A tryptophan on one strand of the target, a PilZ domain-containing protein from Pseudoalteromonas, offered a broad aromatic surface to an 81-residue minibinder. All structures and outcomes described here were predicted, and none rested on a binding measurement.

Target sequence: MANIEDRRAFLRLDMEKELITVSWFDTNERQFIRDVMCIDVSKGGFKISIEREIAVNTEVKVQFKSHLKQSKIYVAKVLRAIKQDHGWYDIGLEFIK

Starting binder: HIEIINPIEAEIVEGKDGTLYLNLSFIQETIVDGKVTERARANLFEILPDGTHKVVHSQTSKERLPAVKKLGEKIAAELLQ

Predicted starting complex, target first:
């Protein structure tokens, strides 16, 4: 049996360089900071998948190219949170102009 | 460099169309030149019909790292019993 600690292909993220950093505060002022995969991007917003719900109307700071030296921080608001069959949540975000 | 994977939780989930997924929560240790970086990571894998897998989603969680490490230490201590 292969050693699970040596199974880098099992844990390799083919899209690791495409991960985005999102951060927000819940109603108890607890901070969350996560790197996640972006599902899609549109002119006015985007969608991510994350292992937990983020409440609608939560303000989220977003960095798209966090692996680069310079990355712009965007601010977005959660429009919807939808739990998928596999238990992860699709979070729809709208950029704040 | 060296990557060490410490699984914490695993769950197989079937989607509505019959697709099988693996939700895996783990601590990832990366060791470069003696420096250790730890991350609490969760991966969603799709399990393909031939038994192979691919990453569908991945997430790190900075705020969960201390709690997940404490859980891992508790599990390890119980296994020594």

That tryptophan, Trp88, lay near His86 on a target loop. Binder residues Val13, Tyr21, Asn23, Ala42, Leu44 and His57 contacted one or both, while binder residues 59–63 ran alongside the target strand bearing Ile33, Arg34 and Asp35. The starting design was the first lead.

## Round 1

All told, the Val13→Ala/Leu24→Val variant was predicted to bind far more weakly, and no reliable pose emerged. Val13 had rested against target His86, while Leu24 had no steady target contact. Shortening them may have removed interface packing or support for the fold.

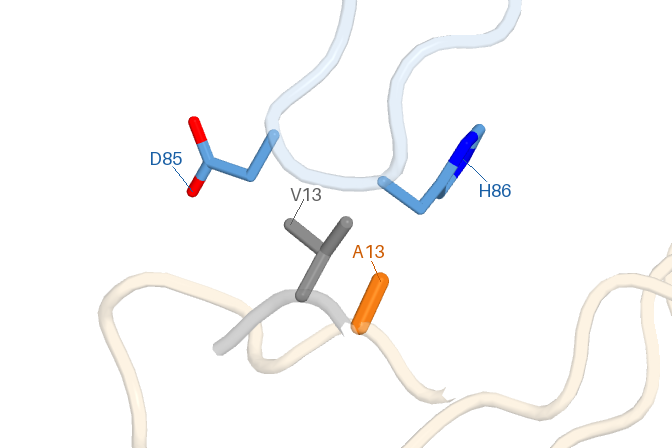
Val13→Ala near target Asp85 and His86, with the old side chain gray, the new one orange and target residues blue. Here and below, any dashes link polar atoms that lie close in one sampled model; the text goes by what most predictions agree on, which may be fewer bonds.

## Round 2

Glu29→Thr/His57→Phe was predicted to be beneficial and became the current lead. Phe57 gave up histidine's hydrogen bond to target Ser49 but kept the packing on Ile39, Ser49 and Trp88 and added Met37 and His86. A nonpolar ring plausibly suited this largely hydrophobic patch, although Thr29, with no steady contact before or after mutation, may have contributed.

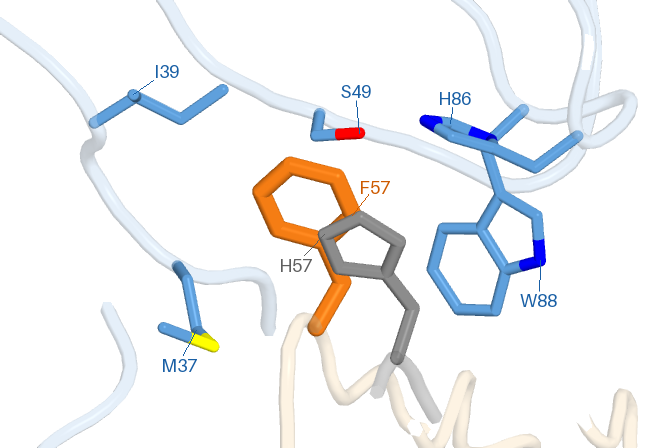
His57→Phe among target Met37, Ile39, Ser49, His86 and Trp88.

## Round 3

Leu44→Glu/Arg64→Ala made the binder much worse in the prediction, leaving its placement uncertain. Glutamate put a charge where leucine had packed against target His86 and Trp88. Alanine removed a salt bridge to target Glu51, along with a like-charge approach to Arg34. Either mutation could have been costly.

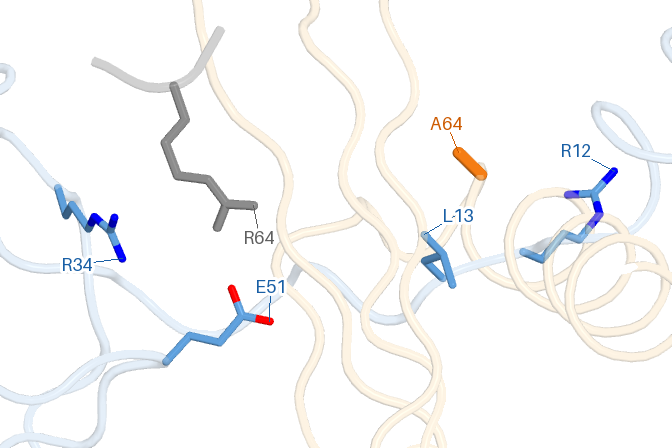
Arg64→Ala, overlaid on the earlier pose, with target Arg12, Leu13, Arg34 and Glu51.

## Round 4

The Phe26→Gly variant looked like a far worse binder than the current lead and had no dependable modelled pose. The ring had lain against target Leu13 and Met15. Glycine offered no such packing and may also have loosened the binder's third strand.

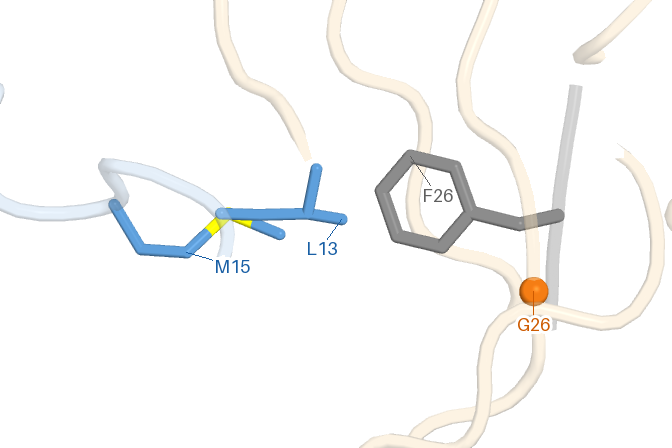
Phe26→Gly, overlaid on the earlier pose, with target Leu13 and Met15.

## Round 5

With Arg41→Met/Ser61→Arg, the modelled complex seemed more loosely bound. Met41 preserved the contact with target Met15. Arg61 still touched target Arg34, now bringing like charges together, and formed a salt bridge to Glu51. The pose shifted, and binder Gln59 lost its hydrogen bond to the Glu51 backbone, so the new bridge apparently did not offset the other changes.

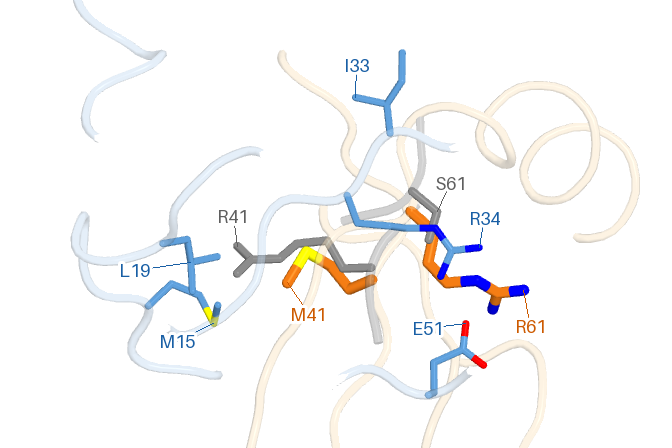
Ser61→Arg and Arg41→Met with target Met15, Leu19, Ile33, Arg34 and Glu51.

## Round 6

With Val13→Glu/Ala42→Ile in place, predicted binding fell sharply and no clear pose remained. A charge replaced the valine against target His86, and a branched side chain replaced the methyl against Trp88. Lost hydrophobic contact and crowding were both plausible causes.

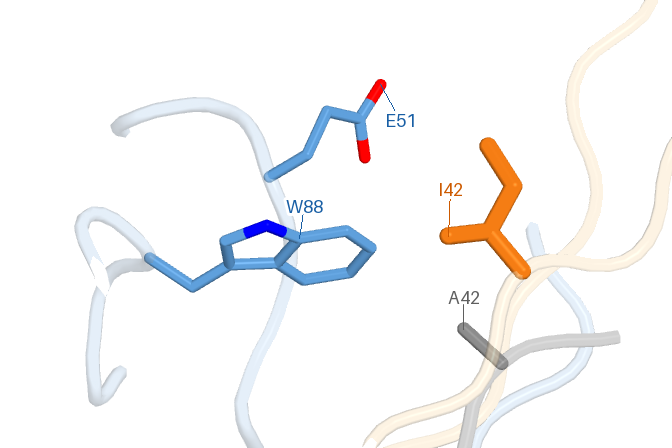
Ala42→Ile beside target Glu51 and Trp88.

## Round 7

Overall, the Leu44→Met/Lys62→Met variant was predicted to bind more weakly. Met44 still met target His86 and Trp88, and Met62 kept the backbone hydrogen bond and packing with Ile33 while also touching Asp35. The pose moved and binder Arg41 left target Met15, but the contacts gave no clear explanation.

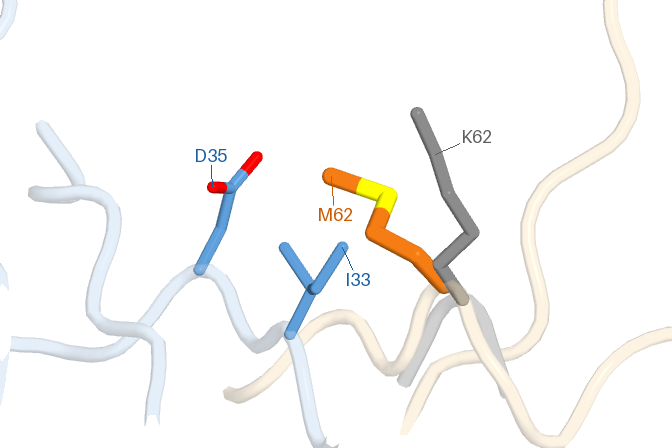
Lys62→Met beside target Ile33 and Asp35.

## Round 8

The computed effect of Asn43→Ser/Phe57→Tyr was detrimental. Position 43 only grazed the target in either form. Tyr57 retained most of the ring's contacts but lost target Met37, suggesting that a hydroxyl fitted this patch poorly, although the two mutations were not separated.

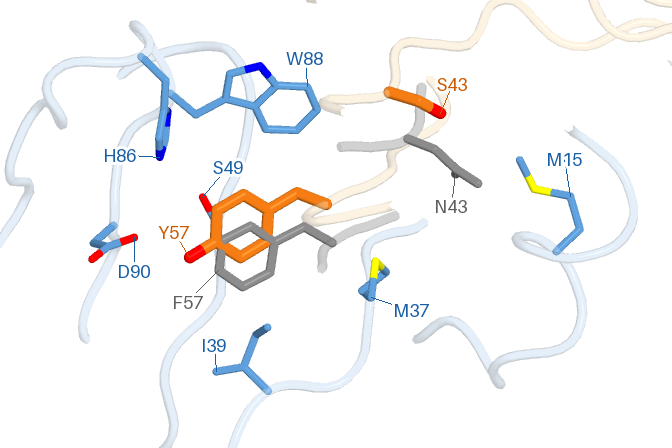
Phe57→Tyr and Asn43→Ser with target Met15, Met37, Ile39, Ser49, His86, Trp88 and Asp90.

## Round 9

Tyr21→Met/Ser61→Lys improved predicted binding and was carried forward. Met21 only brushed target His86, where tyrosine had packed, and position 61 moved off Arg34 into slight contact with Leu19. As the pose shifted, binder Arg39 and Arg41 formed salt bridges to target Asp35, and Arg39 packed on Ile33. These gains probably outweighed the contacts lost by binder Val13, Arg41 and Val55.

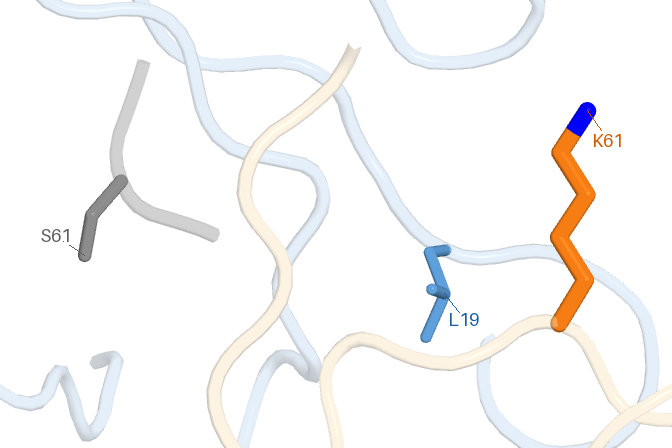
Ser61→Lys near target Leu19, with the old binder overlaid on the new pose.

## Round 10

The Asn43→Val/Gln59→Pro variant appeared far worse than the current lead, with no trustworthy predicted pose. Asn43 had scarcely touched target Trp88, but Gln59 had packed against target Asp35 and Val36 and hydrogen-bonded to Glu51. Proline could not supply that bond and would have constrained the loop.

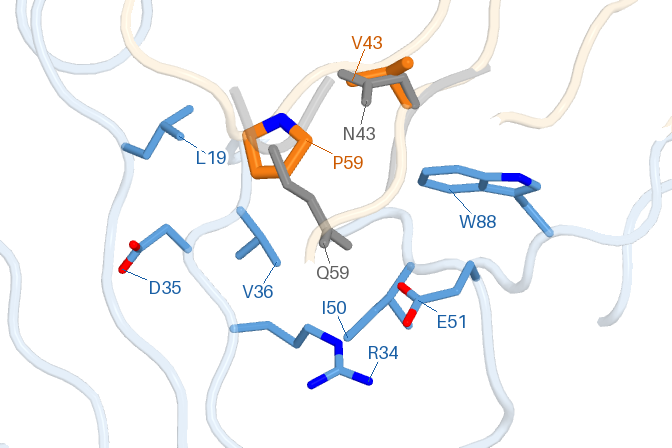
Gln59→Pro and Asn43→Val, overlaid on the earlier pose, with target Leu19, Arg34, Asp35, Val36, Ile50, Glu51 and Trp88.

## Round 11

With Ala42→Asp, the complex was predicted to be far more loosely bound, and its geometry was uncertain. Alanine had fitted against target Glu51 and Trp88. Aspartate was probably too large for that space and brought a negative charge close to another.

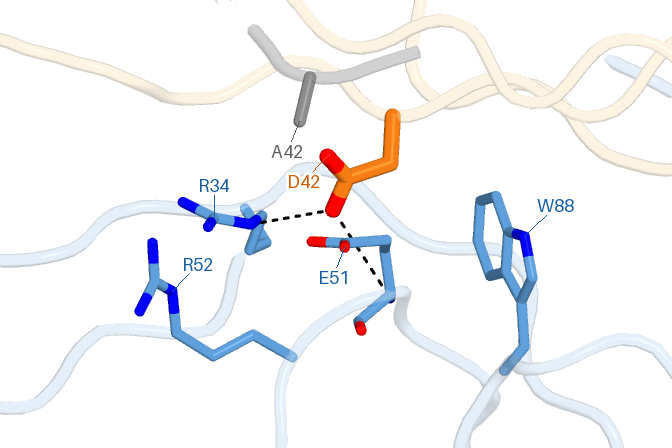
Ala42→Asp with target Arg34, Glu51, Arg52 and Trp88.

## Round 12

With Gln59→Val alone, predicted binding dropped steeply and no convincing pose was found. Valine, like proline, lacked the reach and the amide with which glutamine had bonded to target Glu51. This position evidently favored a longer, polar side chain.

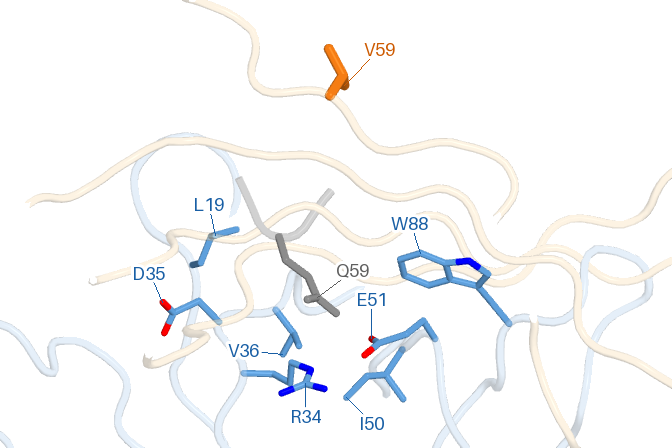
Gln59→Val, overlaid on the earlier pose, with target Leu19, Arg34, Asp35, Val36, Ile50, Glu51 and Trp88.

## Round 13

The Glu14→Ala variant was expected to bind far more weakly. Glu14 had only skimmed target Asp85, and alanine made no steady contact. The pose shifted, costing binder Arg39 and Arg41 their salt bridges to target Asp35, although binder Asn23 and Gln59 gained hydrogen bonds. Local contacts did not explain why so peripheral a residue mattered.

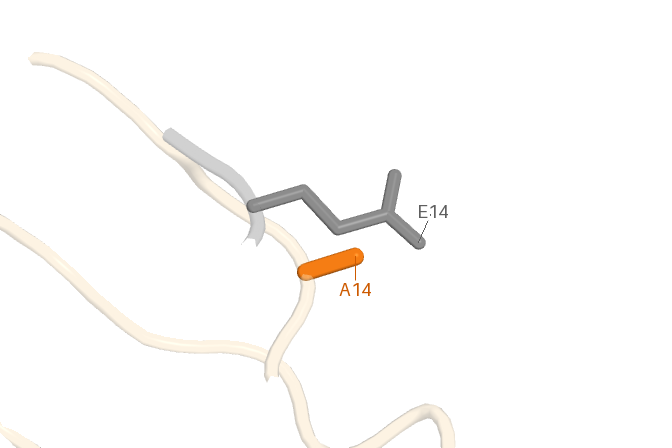
Glu14→Ala, with the old binder overlaid on the new pose and no target residue close enough to draw.

## Round 14

Val13→Asp/Ala40→Ile was judged strongly detrimental to predicted binding and yielded no settled pose. Val13 and Ala40 had only lightly touched target His86 and Arg34, respectively. Every variant replacing Val13 fared badly, but each carried a second mutation, here one that may have crowded Arg34.

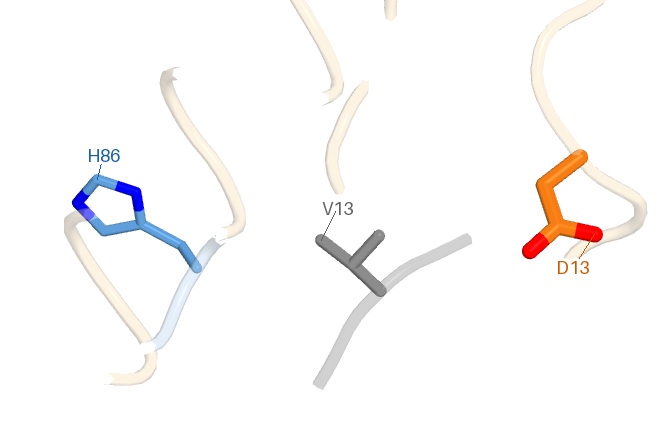
Val13→Asp, overlaid on the earlier pose, near target His86.

## Round 15

Ala42→Met/Leu44→Val made predicted binding much worse and left the pose unresolved. Both original residues had packed against target Trp88, with Ala42 also meeting Glu51 and Leu44 meeting His86. Methionine was another larger replacement for Ala42, consistent with a tight space there.

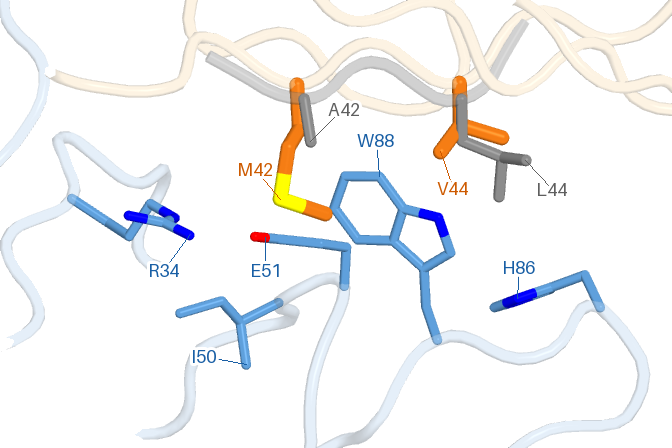
Ala42→Met and Leu44→Val, overlaid on the earlier pose, with target Arg34, Ile50, Glu51, His86 and Trp88.

## Round 16

The Phe57→Trp variant was modelled as a far poorer binder than the current lead, without a credible pose. Phenylalanine had sat among target Ile39, Ser49, His86 and Trp88. The double ring of tryptophan probably exceeded the room available.

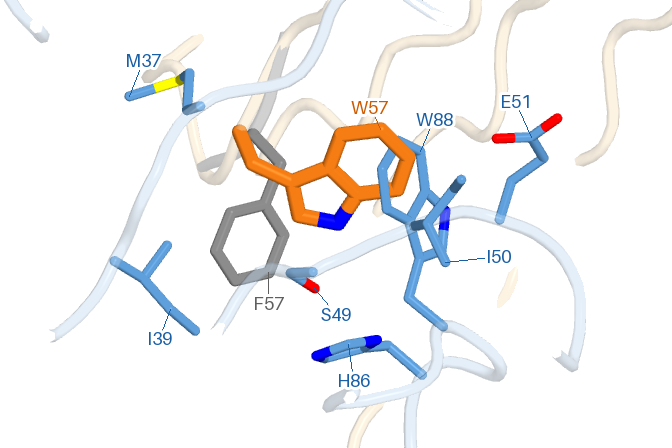
Phe57→Trp, overlaid on the earlier pose, with target Met37, Ile39, Ser49, Ile50, Glu51, His86 and Trp88.

## Round 17

With Gln28→Lys, the modelled complex seemed more tightly bound, and this variant became the current lead. Neither side chain contacted the target steadily, so the benefit appeared indirect. Binder Val36 gained packing on target Arg30 and a backbone hydrogen bond with Gln31, to which binder Thr37 also bonded, while Phe57 lost target Ile39. The gains suggested longer pairing between the two proteins' strands.

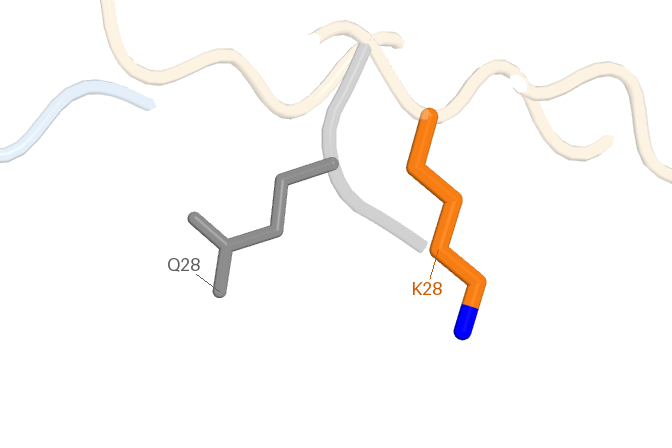
Gln28→Lys, with the old binder overlaid on the new pose and no target residue close enough to draw.

## Round 18

With the reversion Met21→Tyr in place, predicted binding stayed about level, and the current lead kept methionine. Both side chains packed against target His86, and new contacts from binder Val13 and Lys16 brought no evident benefit. This hinted that Lys61 had mattered more than Met21 in round 9.

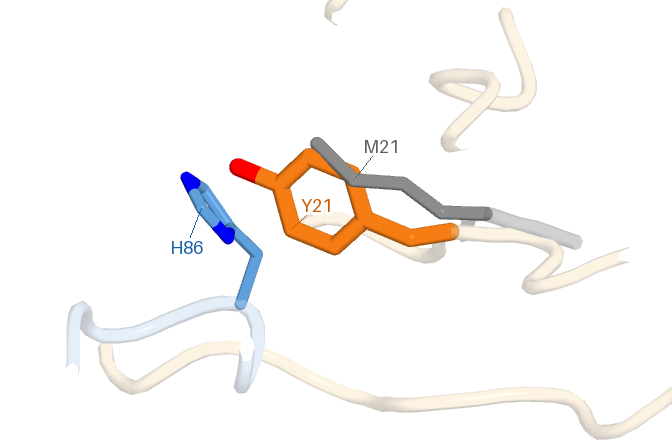
Met21→Tyr beside target His86.

## Round 19

On balance, the Leu44→Val variant was predicted to bind more weakly. The shorter valine kept target Trp88 but no longer reached His86. Binder Met21 also lost His86, Asn23 lost its hydrogen bond to Trp88, and Gln59 traded target Val36 for Trp88. The penalty was milder than in round 15, suggesting that Met42 had added to that loss.

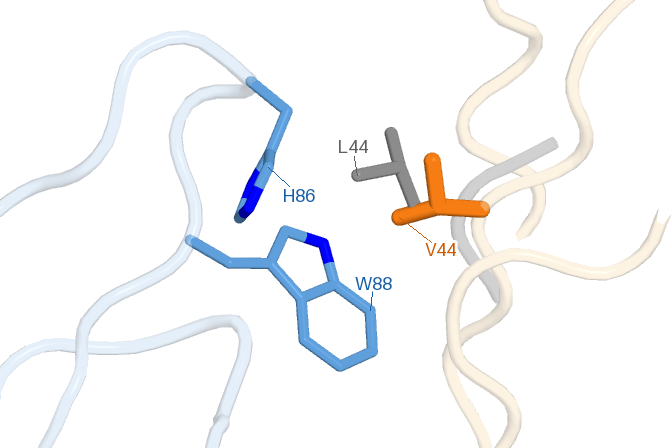
Leu44→Val beside target His86 and Trp88.

## The resulting design

The best design came from round 17 and carried Tyr21→Met/Gln28→Lys/Glu29→Thr/His57→Phe/Ser61→Lys. It was predicted to bind far better than the starting design, with a confidently modelled interface.

Final binder: HIEIINPIEAEIVEGKDGTLMLNLSFIKTTIVDGKVTERARANLFEILPDGTHKVVFSQTKKERLPAVKKLGEKIAAELLQ

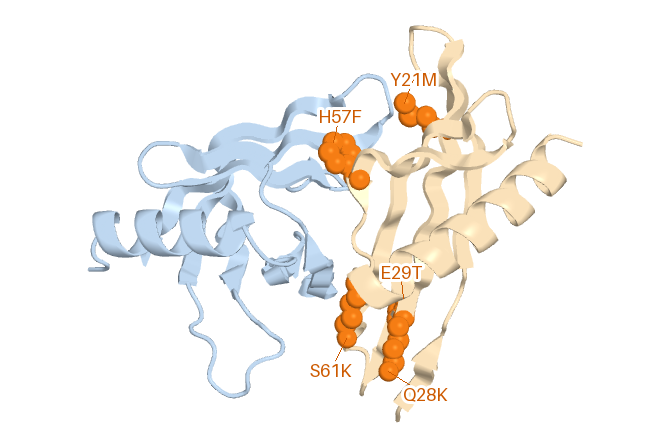
The whole final complex, with the target pale blue, the binder pale orange and side chains that differ from the start as orange spheres.

## What the predictions favored

Around target His86 and Trp88, the predictions favored closely fitted nonpolar side chains: a small alanine at binder position 42, a leucine at 44 that reached both rings, and phenylalanine at 57. Asn23 added a hydrogen bond to Trp88, and position 21 accepted methionine or tyrosine.

The other half of the interface was largely polar. Binder residues 36, 38 and 40 paired through their backbones with target Gln31 and Ile33. Binder Glu38 formed salt bridges to target Arg30, Arg34 and Arg52, although it was never varied. Binder Arg39 and Arg41 complemented target Asp35, and Gln59 supplied the length and polarity to bond with Glu51. Lys28 and probably Lys61 seemed to help indirectly.

The predictions argued against bulk or negative charge at binder position 42, valine at 44 or 59, tryptophan at 57, and truncation of Glu14 or Phe26. Replacing Val13, or using tyrosine at 57, was also disfavored, though only in paired mutations.